Tuning an antibody Fv against PurS

The starting design is an antibody Fv with both chains resting on a patch of loops and helices of PurS, a phosphoribosylformylglycinamidine synthase subunit from Synergistales. All binding outcomes here are predictions drawn from modeled complexes, and neither they nor the structures are measured.

Target: MLRHVHVFVQLKEGVLDIQGKTVANSLVSLGHDSLGSAKVGKYIQLWIEADSAAGARKEAEQMCDDLLVNPIIEQYRIEVEGE

Starting design: VH: QVQLQQSGAELVKPGASVKLSCKASGYTSTHNRIYWVKQRPGQGLEWIGEISLERGKANFNEKFKSKATLTVDKSSSTAYMQLSSLTSEDSAVYYCTRLSDRSYWGQGTLVTVSA VL: DIQMTQSPASLSVSVGETVTITCRASENIGIVLAWYQQKQGKSPQLLVYAIDVLADGVPSRFSGSGSGTQYSLKINSLQSEDFGSYYCQHFINRVLTFGGGTKLEIK

Modelled complex:
Amino acid sequence: MLRHVHVFVQLKEGVLDIQGKTVANSLVSLGHDSLGSAKVGKYIQLWIEADSAAGARKEAEQMCDDLLVNPIIEQYRIEVEGE
Amino acid sequence: QVQLQQSGAELVKPGASVKLSCKASGYTSTHNRIYWVKQRPGQGLEWIGEISLERGKANFNEKFKSKATLTVDKSSSTAYMQLSSLTSEDSAVYYCTRLSDRSYWGQGTLVTVSA
Amino acid sequence: DIQMTQSPASLSVSVGETVTITCRASENIGIVLAWYQQKQGKSPQLLVYAIDVLADGVPSRFSGSGSGTQYSLKINSLQSEDFGSYYCQHFINRVLTFGGGTKLEIK
Repeated sequence: MLRHVHVFVQLKEGVLDIQGKTVANSLVSLGHDSLGSAKVGKYIQLWIEADSAAGARKEAEQMCDDLLVNPIIEQYRIEVEGE
Repeated sequence: QVQLQQSGAELVKPGASVKLSCKASGYTSTHNRIYWVKQRPGQGLEWIGEISLERGKANFNEKFKSKATLTVDKSSSTAYMQLSSLTSEDSAVYYCTRLSDRSYWGQGTLVTVSA
Repeated sequence: DIQMTQSPASLSVSVGETVTITCRASENIGIVLAWYQQKQGKSPQLLVYAIDVLADGVPSRFSGSGSGTQYSLKINSLQSEDFGSYYCQHFINRVLTFGGGTKLEIK
């Protein structure tokens, strides 16, 4: 069964978010003066053949370890549909 | 506490092989890869390759693909590096490390290749 | 492959001086730049990651900076325990790349 998995990747606390800073500065320049800051991450959708949601989660964690997430600067959260 | 304990020093002859170990203990992060690094006397750090403790699949610096073989024993959380066809150029300290924002290094294993 | 060029290769300096070590990447590496310290006979230890984030327990006299292809490690008011070798490091897709190193010696 293909299971729909959501991976949310963000920079770790304290790491400079250049894209987030650029987005925030641009929005303030457009008149959104109430904006304090912005953070920009990655949202990755995966469709994983698995017999269980737990199996799909484990496979997605390995995909993060293999490619999707830089462990020095990034953190992630996984949501599996139907959990 | 995460710790990497490496095997002891090796004195070996040219043409032989040696197998080095790196045992991981303590906290296990979601990133469970062991990276191997070479340092010749008085010289810098050079990446050899890496292996997943969970999956056992290795990835190599092209320079070392024919020199090094990486394996794991998942039950003991131990990574192994075998160096083959040893020459004097292989005399070095070999480190294992786990990378994150709190990277941890083994104590290093000295390999001396001497006739 | 990405090349990391460190300069200087060595420095002779006195305690209390301010030191800057540089690292140049062959292409834009963004924020994925770390600095390691290695004391004689010891394993490398992480000082700085993500350009300017100090690792736990690292004194504030260390600071990192840079962007694109040019990066620096600065040591203000050098202490006797700071002598050793320093390496910049880039990491992406399970590949480690190190600079050639900078040896910091007592004058």

Numbering is sequential along each chain. HC and LC mark the binder's heavy and light chains, and unprefixed residues are the target's.

HC H31, R33 and R55 face the acidic pair D65 and D66, while HC E54 pairs with K58 and HC D101 with K12. LC I31, Y49, A50 and F91 cover a largely hydrophobic surface of V15, I18 and N70 to I73. LC R94 hydrogen-bonds to the D66 backbone.

Trial 1 makes the replacements R to H at HC position 33, L to I at HC position 99 and I to V at LC position 31. It outperforms the start in silico and becomes the running best. HC H33 trades salt bridges with D65 and D66 for a hydrogen bond to D65, and neighboring HC H31 bonds more extensively there. HC I99 packs against I72, and LC V31 adds L16 to I18 and I73. Closer hydrophobic fit may help, though no replacement is isolated.

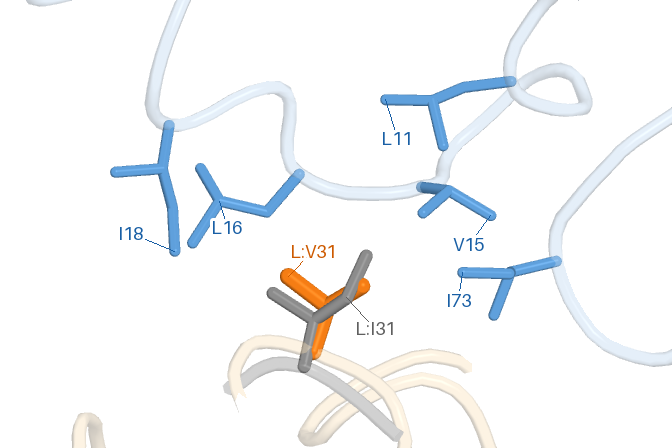
I to V at LC position 31 beside L16, I18 and I73, with the old side chain gray, the new orange and the target's residues blue. In every panel, a dashed line is a polar contact in that particular model; the text goes by what most predictions agree on, which may be fewer bonds.

Trial 2 tries R to P at HC position 55 and F to A at LC position 91. The calculation strongly disfavors it, and no reliable pose emerges. Proline cannot keep the salt bridge to D66, and alanine lacks the ring that lay across N70, P71 and I72. Either loss could matter.

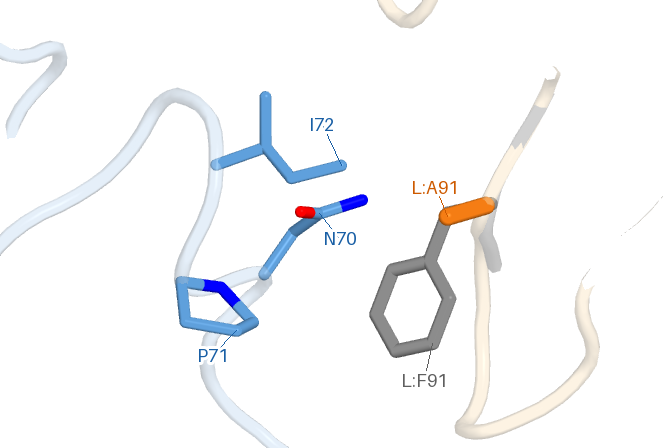
F to A at LC position 91, with N70, P71 and I72.

Trial 3, D to I at HC position 101 and I to F at LC position 51, is predicted to impair binding severely. Its placement is uncertain. LC I51 had no steady contact, so losing the charge that paired with K12 is the more obvious suspect.

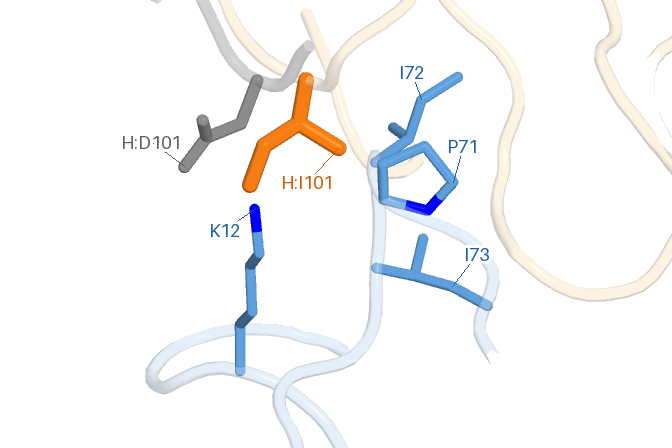
D to I at HC position 101, laid onto the earlier pose near K12, P71, I72 and I73.

In trial 4, H to Y at HC position 33 joins S to R at HC position 100, and the variant underperforms badly in silico. It finds no dependable pose. Larger side chains may crowd the places where histidine bonded to D65 and serine just grazed P71 and I72.

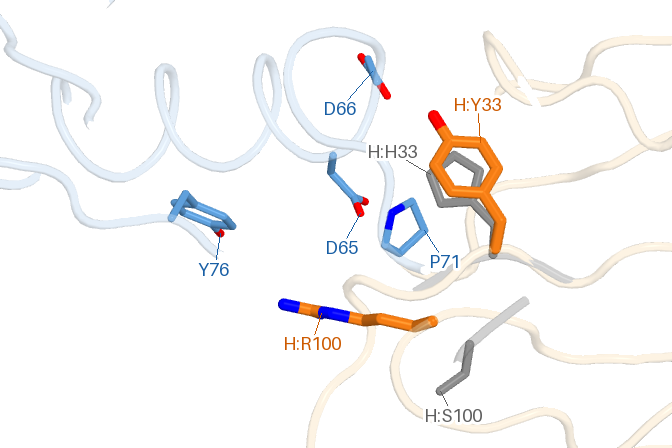
S to R at HC position 100 and H to Y at HC position 33, laid onto the earlier pose near D65, D66, P71 and Y76.

Trial 5 brings I to M at LC position 51 and I to D at LC position 92. The calculation favors it, so both carry forward. LC M51 now brushes L16, and LC D92 only skims N70, as isoleucine did. These faint contacts do not explain the gain.

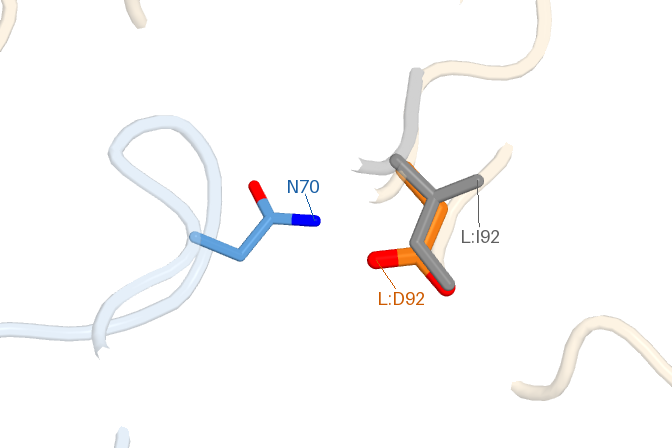
I to D at LC position 92, next to N70.

Trial 6 uses N to Y at HC position 32 and R to K at HC position 55, which together are predicted to impair binding greatly. HC Y32 loses the backbone hydrogen bond to D65, and HC H31 gives up its bond to that residue's backbone. HC K55 still touches Q62 but pairs with E59 instead of D66, suggesting that positive charge alone does not preserve the arrangement.

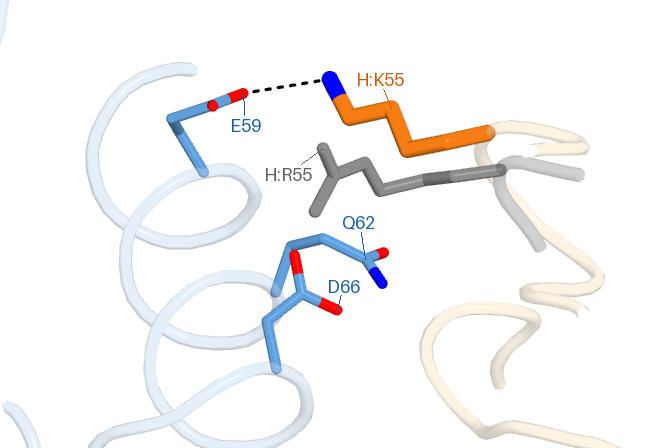
R to K at HC position 55, with E59, Q62 and D66.

Trial 7 combines I to L at HC position 99, A to D at LC position 50 and N to K at LC position 93. It is heavily disfavored by the calculation, with no trustworthy pose. HC I99 had packed on I72, and LC N93 hardly reached L67. Putting a carboxylate where alanine met hydrophobic V15 is a plausible cost.

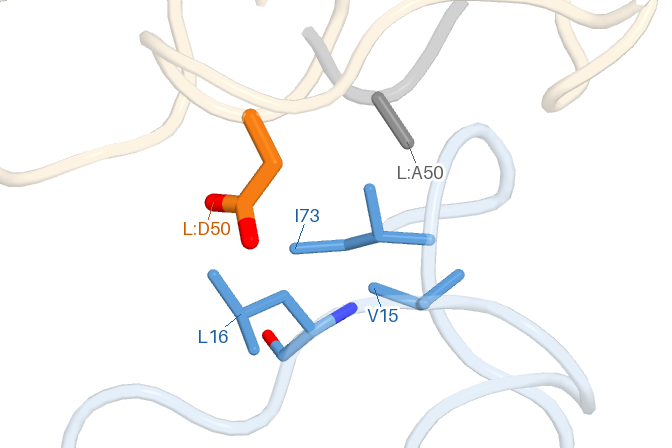
A to D at LC position 50, with V15, L16 and I73.

Trial 8, T to R at HC position 30 and V to T at LC position 31, underperforms the running best in silico. The arginine only grazes E61, D65 and Y76, whereas threonine packed against Y76. LC T31 keeps L16 and I18 but loses I73, perhaps because a hydroxyl suits this greasy patch less than a methyl.

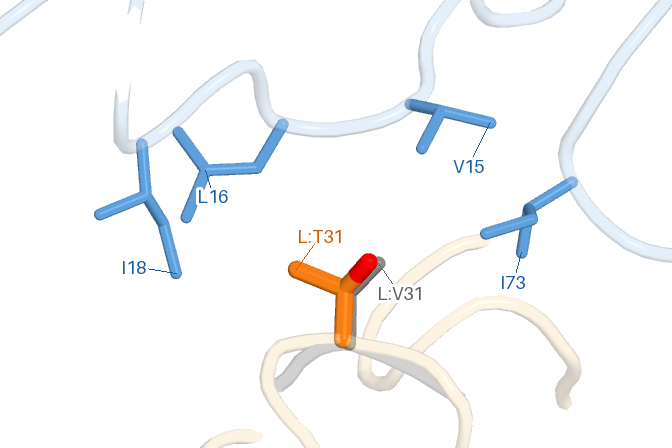
V to T at LC position 31, with V15, L16, I18 and I73.

Trial 9 introduces S to N at HC position 52 and V to M at LC position 32. This pair is predicted to improve binding and enters the running best. HC N52 comes just within reach of D65 and D66. The longer, flexible methionine packs against I73, which valine scarcely touched, and may fill a gap there.

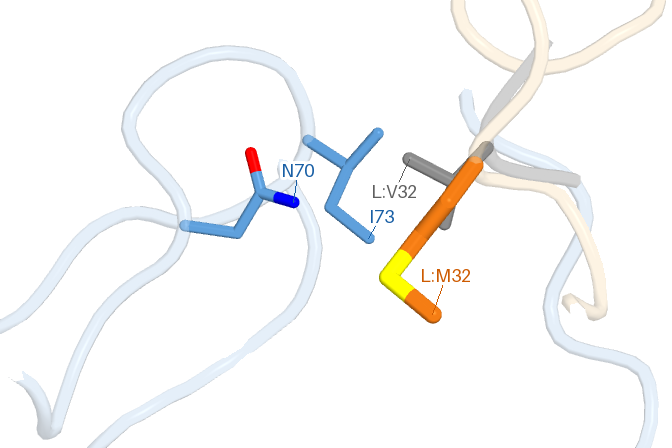
V to M at LC position 32, with N70 and I73.

With T to L at HC position 30 and S to F at HC position 100, trial 10 underperforms by a wide margin in silico. The model cannot place it with confidence. Neither original residue had a firm contact in the running best, but phenylalanine, like arginine earlier, may be too bulky beside I72.

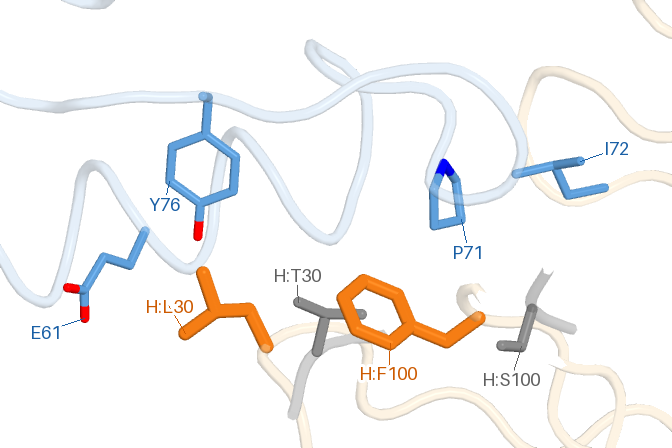
T to L at HC position 30 and S to F at HC position 100, with E61, P71, I72 and Y76.

Trial 11 makes R to Y at HC position 55, M to N at LC position 32 and D to V at LC position 52. The calculation strongly disfavors the set. HC Y55 keeps Q62 but loses the D66 salt bridge, LC N32 exchanges I73 packing for a hydrogen bond to N70, and LC V52 drops a faint touch on L16. The new bond apparently fails to compensate.

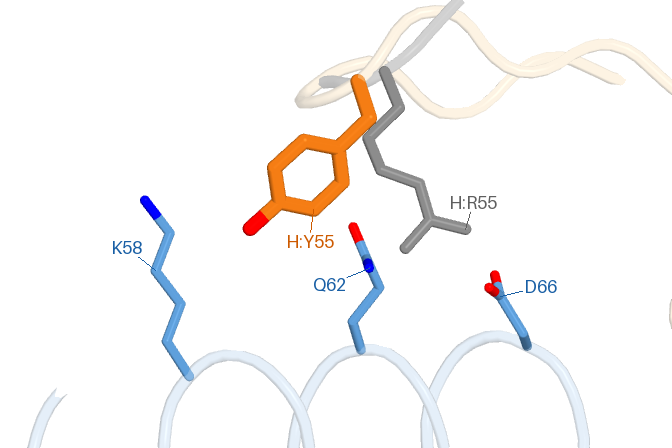
R to Y at HC position 55, with K58, Q62 and D66.

Trial 12 takes D to W at HC position 101 and V to I at LC position 31, and is predicted to impair binding sharply. Tryptophan lies against K12 but cannot form its salt bridge, while LC I31 adds V15 to its contacts. The extra packing seems a poor substitute for the charge pair.

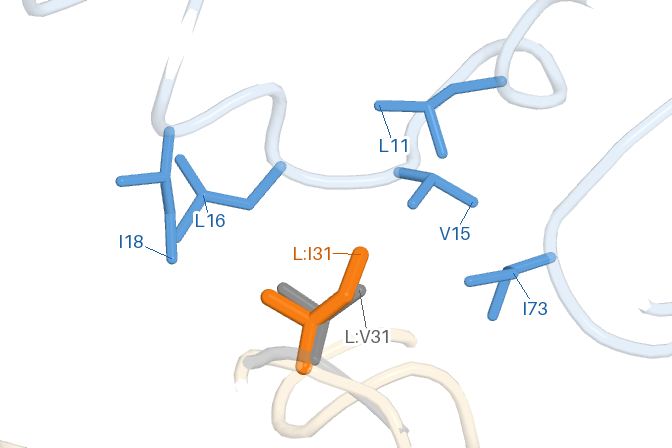
V to I at LC position 31, with V15, L16, I18 and I73.

F to L at LC position 91 and R to G at LC position 94 make up trial 13, which greatly underperforms in silico. Leucine retains the backbone bond to N70 and touches I72, but no longer packs on N70 or P71. Glycine abandons D66. Both losses probably contribute.

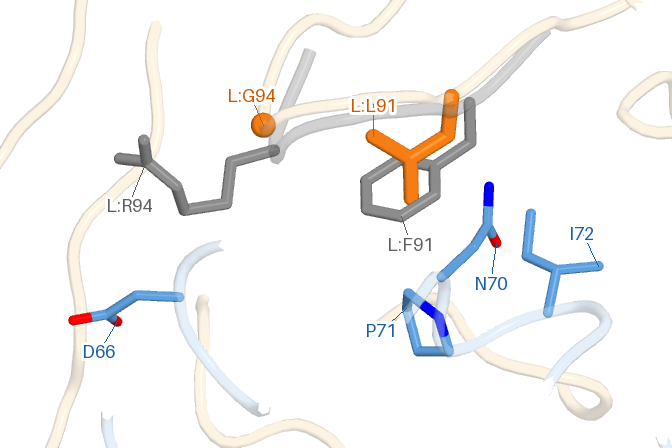
F to L at LC position 91 and R to G at LC position 94, with D66, N70, P71 and I72.

Trial 14 tests R to N at HC position 55, M to Y at LC position 32 and N to V at LC position 93. It is strongly disfavored by the calculation. LC Y32 packs broadly and hydrogen-bonds to E74, and LC V93 meets L67. However, HC N55 loses Q62 and D66, and LC V31 slips off I73, which may outweigh those gains.

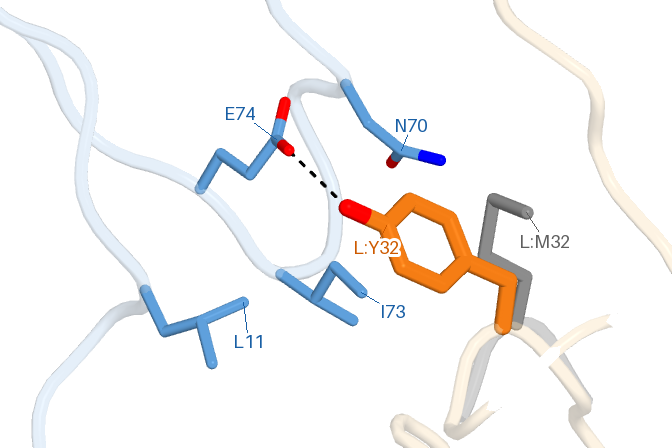
M to Y at LC position 32, with N70, I73 and E74.

Trial 15 makes three LC replacements, M to V at position 32, M to A at position 51 and D to I at position 92, and is predicted to impair binding substantially. LC V32 barely reaches I73, LC V31 loses it, and the light touches on L16 and N70 from LC positions 51 and 92 vanish. Uncovering I73 is one likely cost.

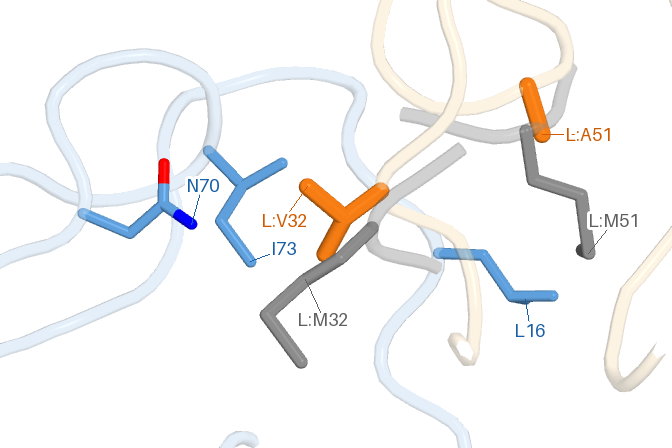
M to V at LC position 32 and M to A at LC position 51, with L16, N70 and I73.

Trial 16 has S to G at HC position 100, G to S at LC position 30 and V to T at LC position 31. In silico it underperforms heavily. HC G100 remains marginal, while neither LC residue holds a steady contact, suggesting that this loop loses its grip on L16, I18 and I73.

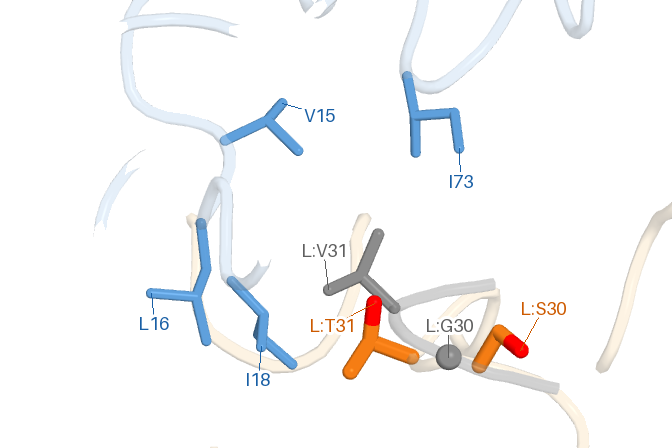
V to T at LC position 31 and G to S at LC position 30, with V15, L16, I18 and I73.

Trial 17 combines I to P at HC position 99, V to I at LC position 31 and D to I at LC position 92. The calculation disfavors it severely. Proline still meets I72, but LC I31 misses I18 and LC I92 leaves N70. Contacts of HC H31 with D65 and LC R94 with D66 also thin out, so the cause may be spread widely.

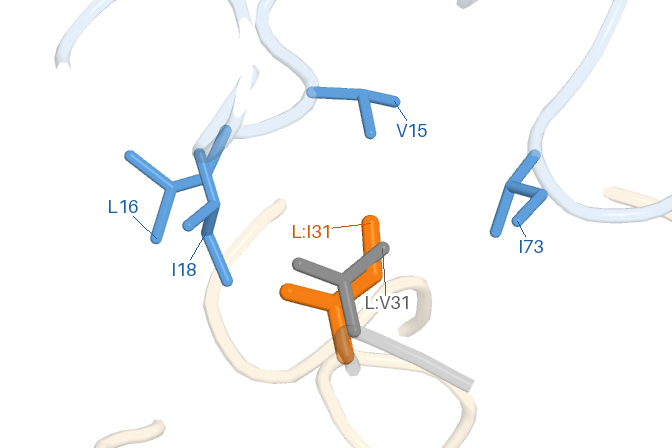
V to I at LC position 31, with V15, L16, I18 and I73.

Trial 18, H to F at HC position 33 and V to R at LC position 31, is predicted to impair binding drastically. Phenylalanine touches D65 but cannot hydrogen-bond to it. Arginine contacts V15 and L16 while losing I18 and I73. Each seems chemically mismatched to its patch.

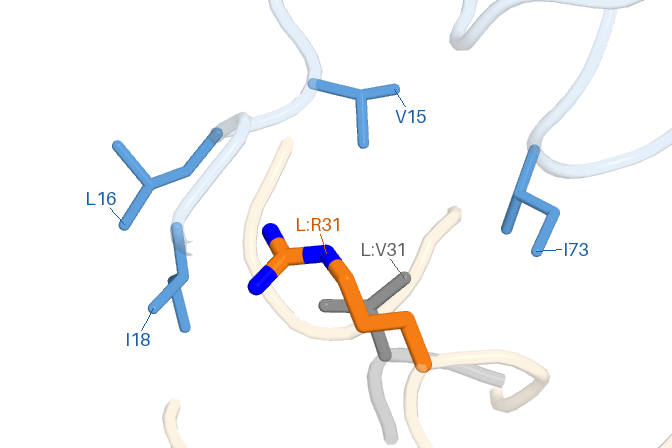
V to R at LC position 31, with V15, L16, I18 and I73.

The overall best is the trial 9 design, carrying HC H33, N52 and I99 with LC V31, M32, M51 and D92. It far outperforms the start in silico, though its modeled interface is only moderately confident.

Final design: VH: QVQLQQSGAELVKPGASVKLSCKASGYTSTHNHIYWVKQRPGQGLEWIGEINLERGKANFNEKFKSKATLTVDKSSSTAYMQLSSLTSEDSAVYYCTRISDRSYWGQGTLVTVSA VL: DIQMTQSPASLSVSVGETVTITCRASENIGVMLAWYQQKQGKSPQLLVYAMDVLADGVPSRFSGSGSGTQYSLKINSLQSEDFGSYYCQHFDNRVLTFGGGTKLEIK

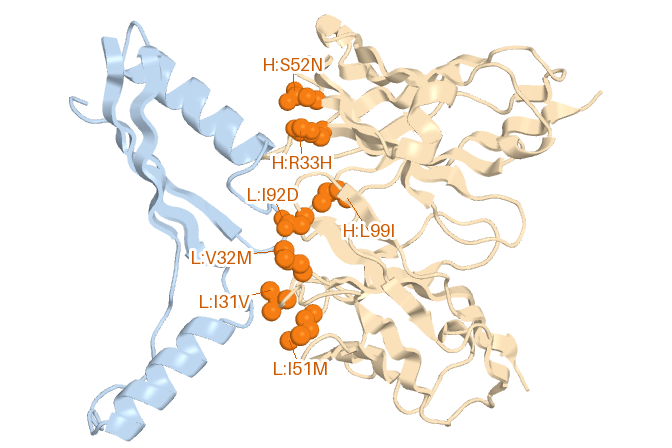
The final complex, with the target pale blue, the binder pale orange and side chains that differ from the start as orange spheres.

Because replacements always come in groups, each positional preference is an inference. On the charged side, the predictions favor hydrogen bonding from HC H31, N32 and H33 to D65, arginines at HC 55 and LC 94 for D66, and HC D101 opposite K12. On the hydrophobic side, they favor compact LC V31 against L16, I18 and I73, flexible LC M32 on I73, small LC A50 on V15, HC I99 and LC Y49 on I72, and the LC F91 ring across N70 to I72. They disfavor designs that break the D66 or K12 salt bridges of HC R55 and D101, put polar or charged groups at LC 31 or 50, or add large side chains at HC 33 or 100.